Student: A lone cysteine sits among the arginines and hydrophobic side chains of this site on RelE, a bacterial addiction module toxin.

The target is: MYRIVLSKEASKYYRKADKATQKRLDNALDRLSSNPFDTQHYDIKRLHEPLKGLWRFRVGKLRVIYRVEKKVMQVQIVTICSRGEAY

The starting minibinder is: MKLEDLKKVEIKEDSVILYYKDNGKDIVVEIPFKGKFEDEDGEILVAFEYEGVAYLAIASKDLKKVVEL

Folding the sequences together gives this model.
Amino acid sequence: MYRIVLSKEASKYYRKADKATQKRLDNALDRLSSNPFDTQHYDIKRLHEPLKGLWRFRVGKLRVIYRVEKKVMQVQIVTICSRGEAY
Amino acid sequence: MKLEDLKKVEIKEDSVILYYKDNGKDIVVEIPFKGKFEDEDGEILVAFEYEGVAYLAIASKDLKKVVEL
Repeated sequence: MYRIVLSKEASKYYRKADKATQKRLDNALDRLSSNPFDTQHYDIKRLHEPLKGLWRFRVGKLRVIYRVEKKVMQVQIVTICSRGEAY
Repeated sequence: MKLEDLKKVEIKEDSVILYYKDNGKDIVVEIPFKGKFEDEDGEILVAFEYEGVAYLAIASKDLKKVVEL
């Protein structure tokens, strides 16, 4: 399992989110902890130039941008954001 | 530049334009980048460097955010 490490900015987003959003994030981060590369079952994409080394996990309106450091089994969450209120 | 002072970001095809305050002065700078990621929903991600600091800009119809990498 990968250890989830939140950036300062991602931690702030999480703390400010409502309970429903926090629960969705908890589930999303648990999925990344189990397999951060599962592009077949989840809306996960590996990003390329100029964003090489970054990944995006999309869950509903939520976007989780992260790096994976395999040597230390870490998923480093760079930022969390929402597409908006279009729903 | 402190992100708290950032007022506006424009993402062009090959550059970003930052609008921010520095000691009460309005600063406008254009910073080139080599490419961007745009997904099927029109969300855009770009990485750029300014004053030795790397940033990620995230934009969509309703959201623009800049974070330090």

How are changes to the binder judged?

Tutor: Every structure and outcome here comes from computational prediction, with nothing measured at the bench.

Student: What happens with aspartate 39 to asparagine and lysine 65 to serine?

Tutor: The pair is predicted to be harmful. Both changes remove a charge from a binder strand: Asp39 pairs with target Arg56 and Arg58, while Lys65 pairs with target Glu9 and hydrogen-bonds to the Ile80 backbone. The candidate cannot be placed reliably, perhaps for want of those links.

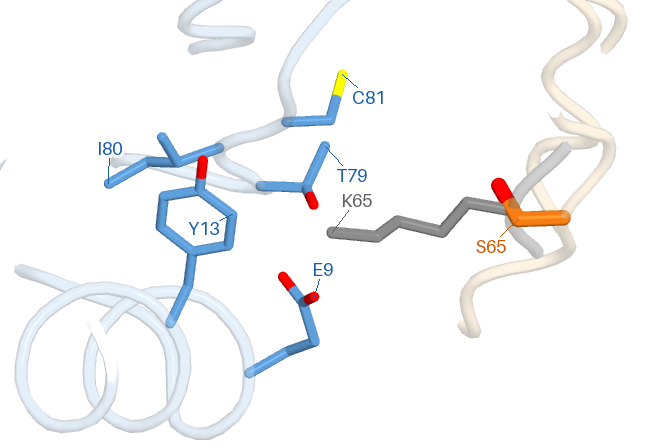
Lysine 65 to serine is overlaid on the earlier pose near target Glu9 and Ile80, with the old side chain gray, the new orange and target residues blue. In every panel, a dashed line is a polar contact in that particular model; a bond that most other predictions lack is treated as absent in the text.

Student: And lysine 36 to valine with leucine 45 to valine?

Tutor: A predicted loss, with no dependable placement. Binder Lys36 only grazes target Pro50, but Leu45 rests against target Ile65, which a shorter valine may struggle to reach.

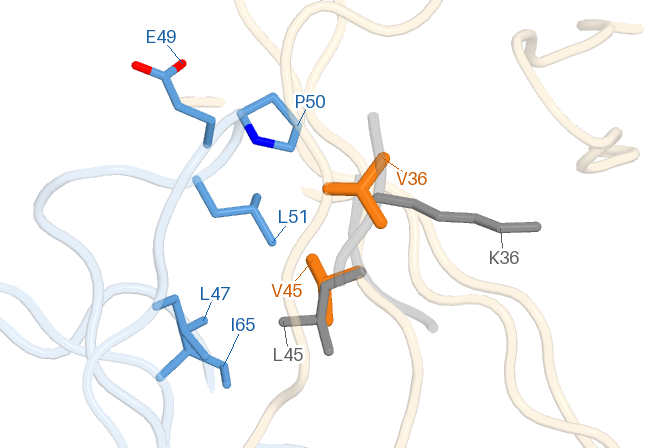
Leucine 45 to valine and lysine 36 to valine are overlaid near target Ile65 and Pro50.

Student: Glutamate 43 to isoleucine, with aspartate 62 to glycine?

Tutor: This candidate is predicted to bind more tightly and becomes the incumbent, the design that later changes build on. Strand position 43 gives up its salt bridge to target Arg63 but lies against both Arg63 and Arg83, while loop position 62 loses its faint contacts. Binder Asp39 also switches to target Arg63, so the cause is hard to isolate.

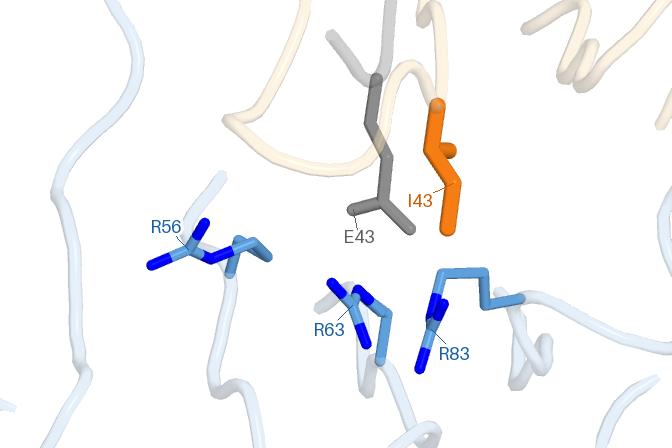
Glutamate 43 to isoleucine appears beside target Arg63 and Arg83.

Student: What about valine 67 to lysine and leucine 69 to glutamate?

Tutor: They are predicted to destabilize the complex greatly, leaving its arrangement uncertain. Binder Val67 lies against target Glu9 and Thr79, and Leu69 against target Leu54. Charged replacements probably suit that packing poorly.

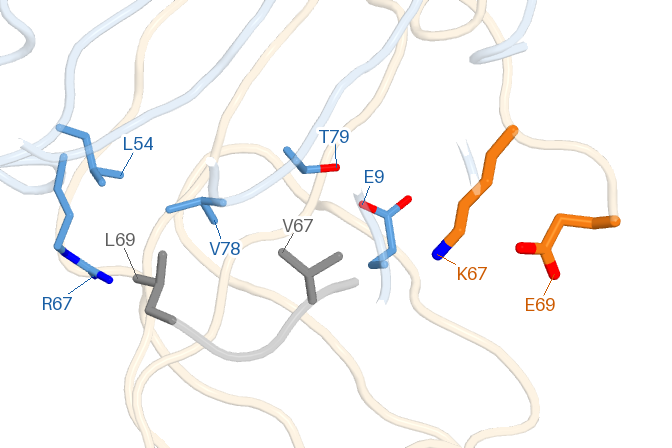
Valine 67 to lysine and leucine 69 to glutamate are overlaid near target Glu9, Leu54 and Thr79.

Student: Phenylalanine 37 to tryptophan, plus serine 60 to threonine?

Tutor: That is predicted to be neutral, so the incumbent stays. The larger ring keeps target Leu47 and Leu51 and exchanges Lys45 for Arg56, suggesting that either aromatic fits. Binder Thr60 reaches target Cys81.

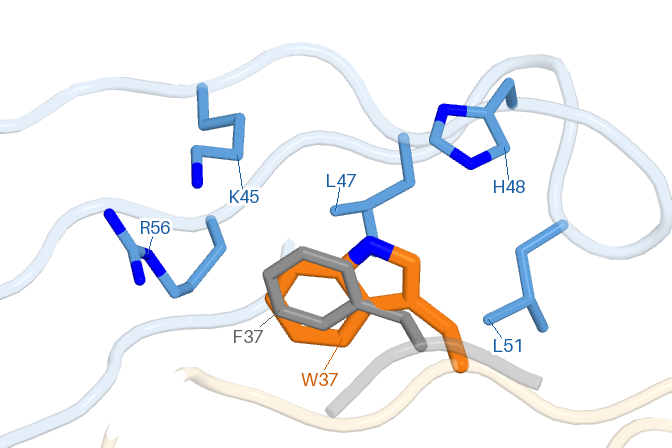
Phenylalanine 37 to tryptophan is shown with target Leu47, Leu51 and Arg56.

Student: How do aspartate 41 to tyrosine and serine 60 to glutamate fare?

Tutor: They are predicted to be deleterious. From a binder loop, Asp41 forms salt bridges with target Arg58, Arg63 and Arg83. Tyrosine offers packing but no charge, and Glu60's hydrogen bond to the target's Gly84 backbone apparently cannot compensate.

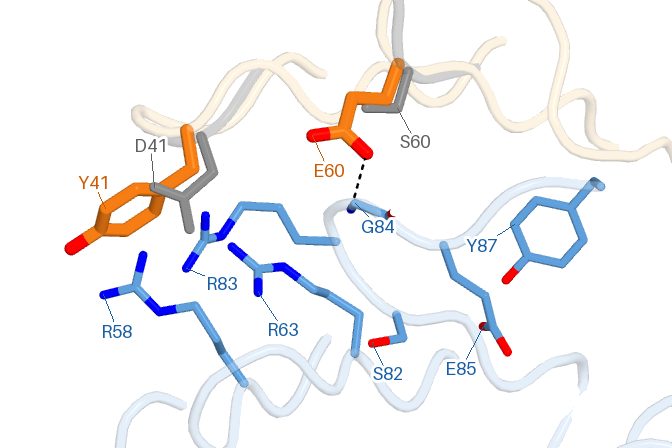
Aspartate 41 to tyrosine and serine 60 to glutamate appear near target Arg58, Arg83 and Gly84.

Student: Valine 46 to methionine, with leucine 63 to isoleucine?

Tutor: Weaker binding is predicted. Binder position 46 loses a glancing touch on target Leu51, while Ile63 packs more closely against target Glu85, Ala86 and Tyr87. The contacts don't readily explain this result.

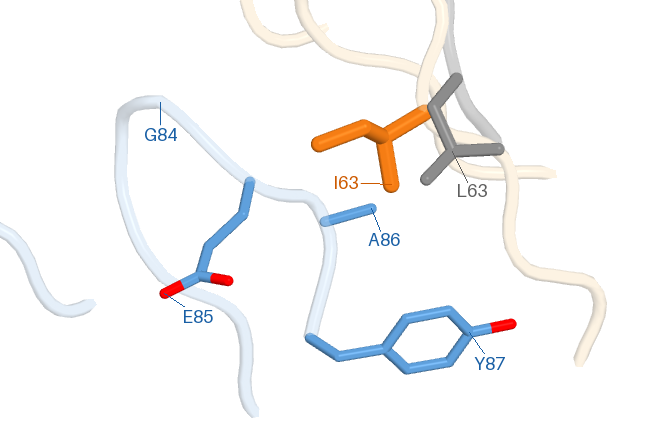
Leucine 63 to isoleucine is drawn with target Glu85, Ala86 and Tyr87.

Student: And glutamate 40 to glutamine with valine 67 to histidine?

Tutor: A large predicted loss, without a trustworthy pose. Glutamine cannot keep the binder loop's salt bridges from Glu40 to target Arg56 and Arg58, and histidine may fit poorly against target Glu9 and Thr79. Either could be responsible.

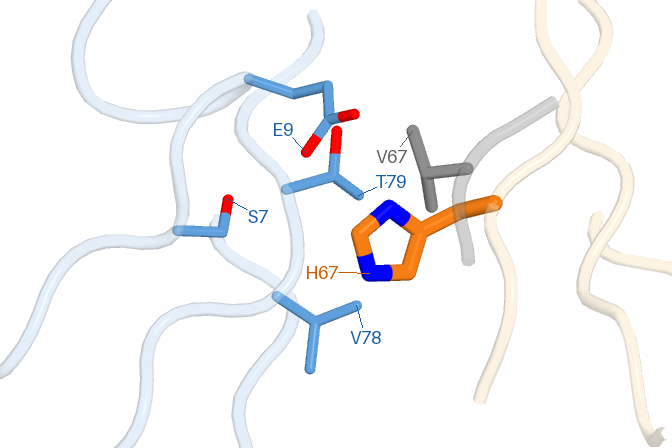
Valine 67 to histidine appears beside target Glu9 and Thr79.

Student: What of lysine 61 to valine and valine 67 to leucine?

Tutor: These are predicted to be harmful. Binder Val61 makes no lasting contact, and Leu67 keeps target Thr79 but loses Glu9. Binder Leu69 also leaves target Leu54, although Ala47 gains packing elsewhere. Compact valine may fit position 67 better.

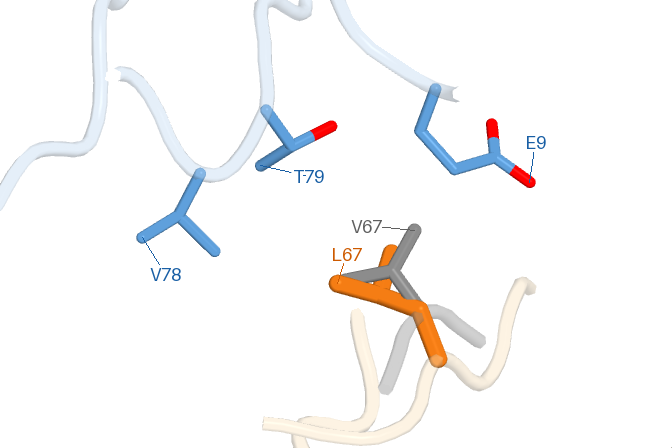
Valine 67 to leucine is shown with target Glu9, Val78 and Thr79.

Student: Aspartate 41 to glutamine, plus isoleucine 58 to valine?

Tutor: The candidate is predicted to bind far more weakly and has no reliable placement. It removes the charge facing target Arg58, Arg63 and Arg83, and trims a strand side chain lying on target Thr79 and Cys81. The lost charge seems the likelier cause.

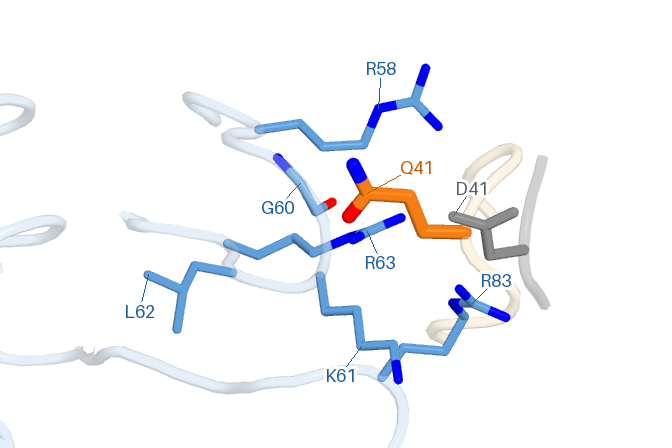
Aspartate 41 to glutamine is overlaid near target Arg58, Arg63 and Arg83.

Student: How about glycine 35 to proline and leucine 45 to aspartate?

Tutor: They are predicted to be strongly deleterious, and no clear pose emerges. Aspartate would put a charge against the target's nonpolar Ile65, where shedding water is costly. Proline may also strain the binder loop near target Pro50.

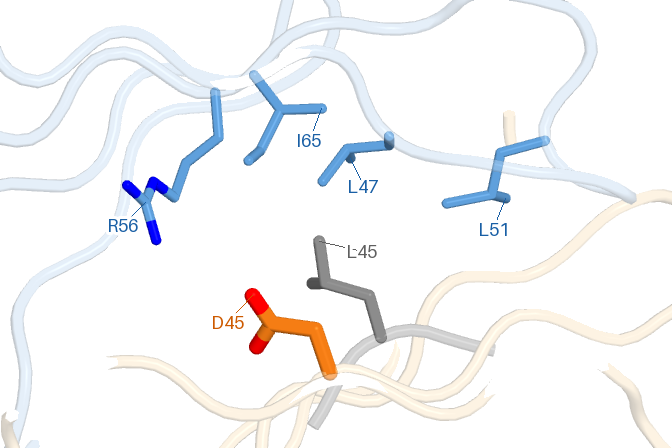
Leucine 45 to aspartate appears among target Leu47, Leu51 and Ile65.

Student: Lysine 36 to valine, now with leucine 63 to proline?

Tutor: Another large predicted loss, again with uncertain placement. Both original residues only skim the target, so contacts explain little. Proline lacks a backbone amide hydrogen and may disrupt the binder strand.

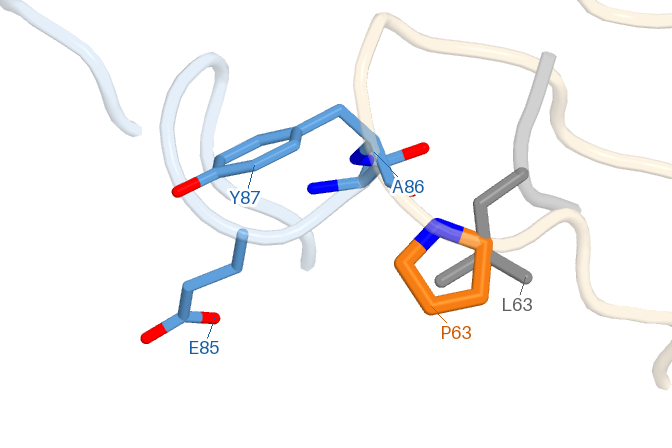
Leucine 63 to proline is overlaid near target Glu85 and Ala86.

Student: And phenylalanine 37 to leucine with isoleucine 43 to alanine?

Tutor: This is predicted to destabilize the complex severely. Binder Phe37 covers target Lys45, Leu47 and Leu51, and Ile43 leans on target Arg63 and Arg83. Shrinking both probably removes too much packing, though the new contacts cannot be read with confidence.

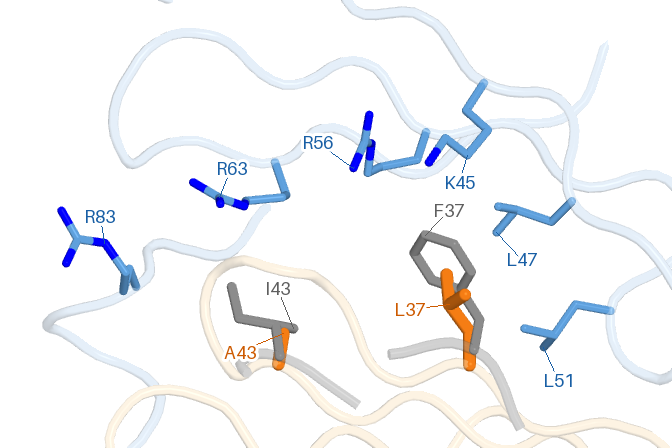
Phenylalanine 37 to leucine and isoleucine 43 to alanine are overlaid near target Leu47, Leu51, Arg63 and Arg83.

Student: What about isoleucine 43 to aspartate and lysine 61 to glycine?

Tutor: A predicted gain, and both are carried forward. Binder Asp43 forms salt bridges with target Arg63 and Arg83, whereas the starting glutamate paired only with Arg63. Binder Asp39 also returns to target Arg56 and Arg58. Gly61 makes little contact, but its flexibility may help the loop settle.

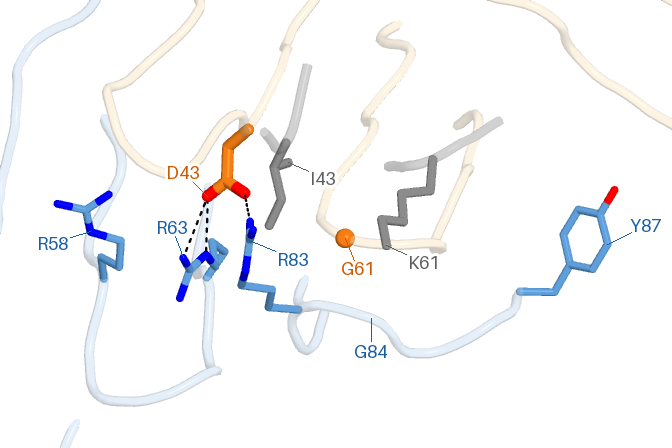
Isoleucine 43 to aspartate and lysine 61 to glycine appear near target Arg63, Arg83 and Gly84.

Student: Lysine 34 to methionine, with leucine 63 to aspartate?

Tutor: The pair is predicted to be harmful. In this incumbent, Leu63 nestles against target Cys81 and Gly84 through Ala86, packing that aspartate largely gives up. Met34 loosens the contact with target Pro50, and binder Asp43 loses its bridge to target Arg83.

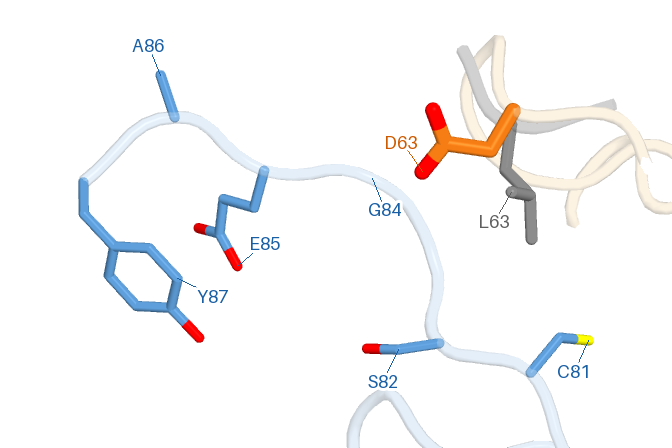
Leucine 63 to aspartate is drawn with target Cys81, Gly84 and Ala86.

Student: How do aspartate 14 to asparagine and serine 60 to isoleucine do?

Tutor: They are predicted to stabilize the complex, giving a new incumbent. Binder Ser60 touches target Arg83 and shares a backbone hydrogen bond with Gly84; isoleucine instead spans target Arg63, Cys81 and Arg83. Binder position 14 has no stable contact either way, so the broader packing is the likelier explanation.

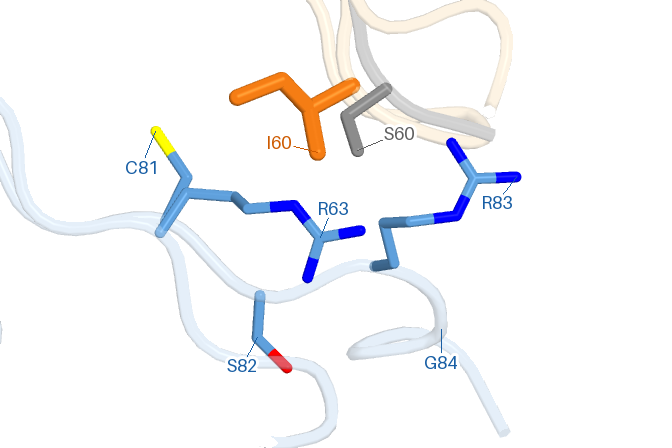
Serine 60 to isoleucine appears among target Arg63, Cys81 and Arg83.

Student: And aspartate 5 to asparagine with isoleucine 58 to valine?

Tutor: That is predicted to be beneficial, and both are kept. Binder position 5 has no persistent contact, and Val58 only brushes target Thr79 and Cys81, while Lys65 gains packing on target Glu9. The cause is unclear, but tolerance of valine here suggests that aspartate 41 to glutamine drives the earlier loss.

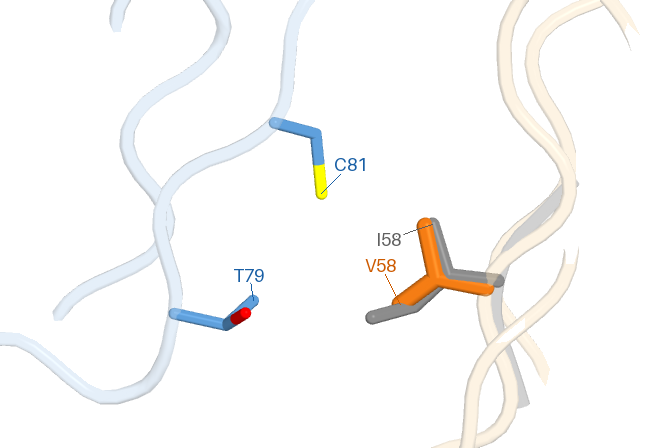
Isoleucine 58 to valine is shown with target Thr79 and Cys81.

Student: Aspartate 39 to tryptophan, plus leucine 45 to phenylalanine?

Tutor: Much weaker binding is predicted, with no convincing pose. Tryptophan forfeits the salt bridges to target Arg56 and Arg58, and phenylalanine may crowd target Ile65.

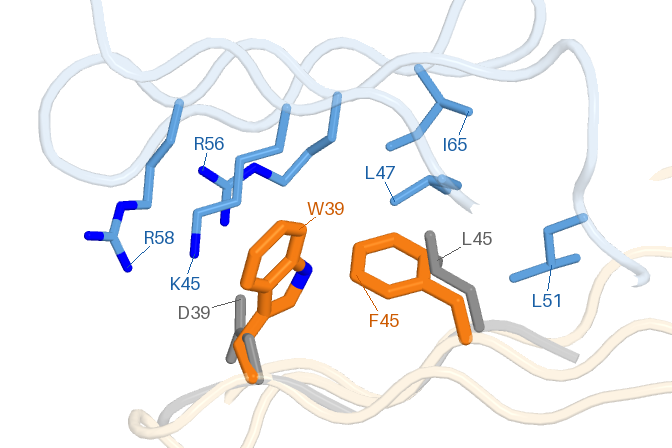
Aspartate 39 to tryptophan and leucine 45 to phenylalanine appear near target Arg56, Arg58 and Ile65.

Student: What of leucine 56 to tryptophan and glycine 61 to valine?

Tutor: They are predicted to be very harmful, leaving the placement unresolved. Binder Leu56 lightly touches target residues including Leu51, Leu54 and Ile65, yet there may be no room for tryptophan. Valine could also restrict the loop near target Arg83.

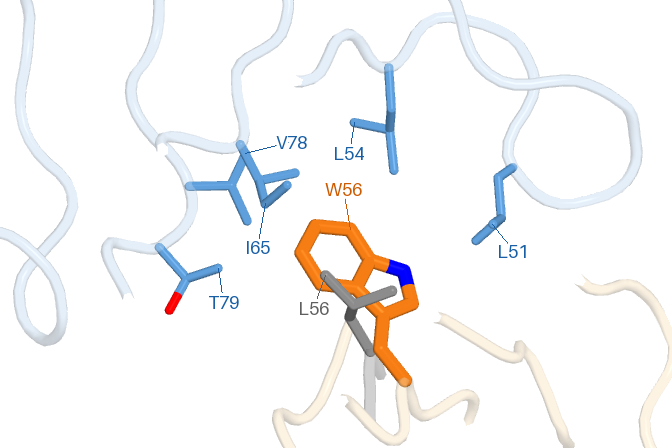
Leucine 56 to tryptophan is drawn with target Leu51, Leu54 and Ile65.

Student: Which design comes out best?

Tutor: The incumbent carrying Asn5, Asn14, Asp43, Val58, Ile60, Gly61 and Gly62. It is predicted to bind far more tightly than the starting design, with a confidently modelled interface.

Its sequence is: MKLENLKKVEIKENSVILYYKDNGKDIVVEIPFKGKFEDEDGDILVAFEYEGVAYLAVAIGGLKKVVEL

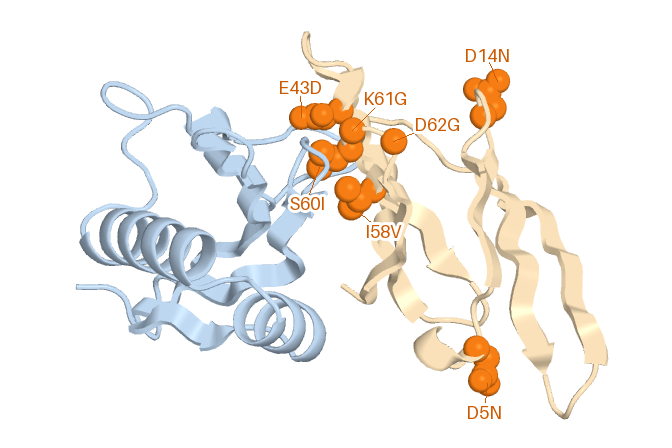
The whole final complex shows the target in pale blue and the binder in pale orange, with side chains that differ from the start as orange spheres.

Student: So what does this target want from a binder?

Tutor: The predictions favor an acidic stretch, Asp39, Glu40, Asp41 and Asp43, facing target Arg56, Arg58, Arg63 and Arg83, plus Lys65 to pair with target Glu9. Around those charges they favor well-sized nonpolar groups: an aromatic at 37 over target Leu47 and Leu51, leucine at 45 on target Ile65, isoleucine at 60 by target Cys81, valine at 67 on target Thr79, and leucine at 69 on target Leu54.

They disfavor neutralizing binder positions 39 to 41, putting charges at 45, 63, 67 or 69, adding bulk at 45 or 56, and placing proline in the strand at 63. Because the changes come in pairs, each single-position preference remains an inference.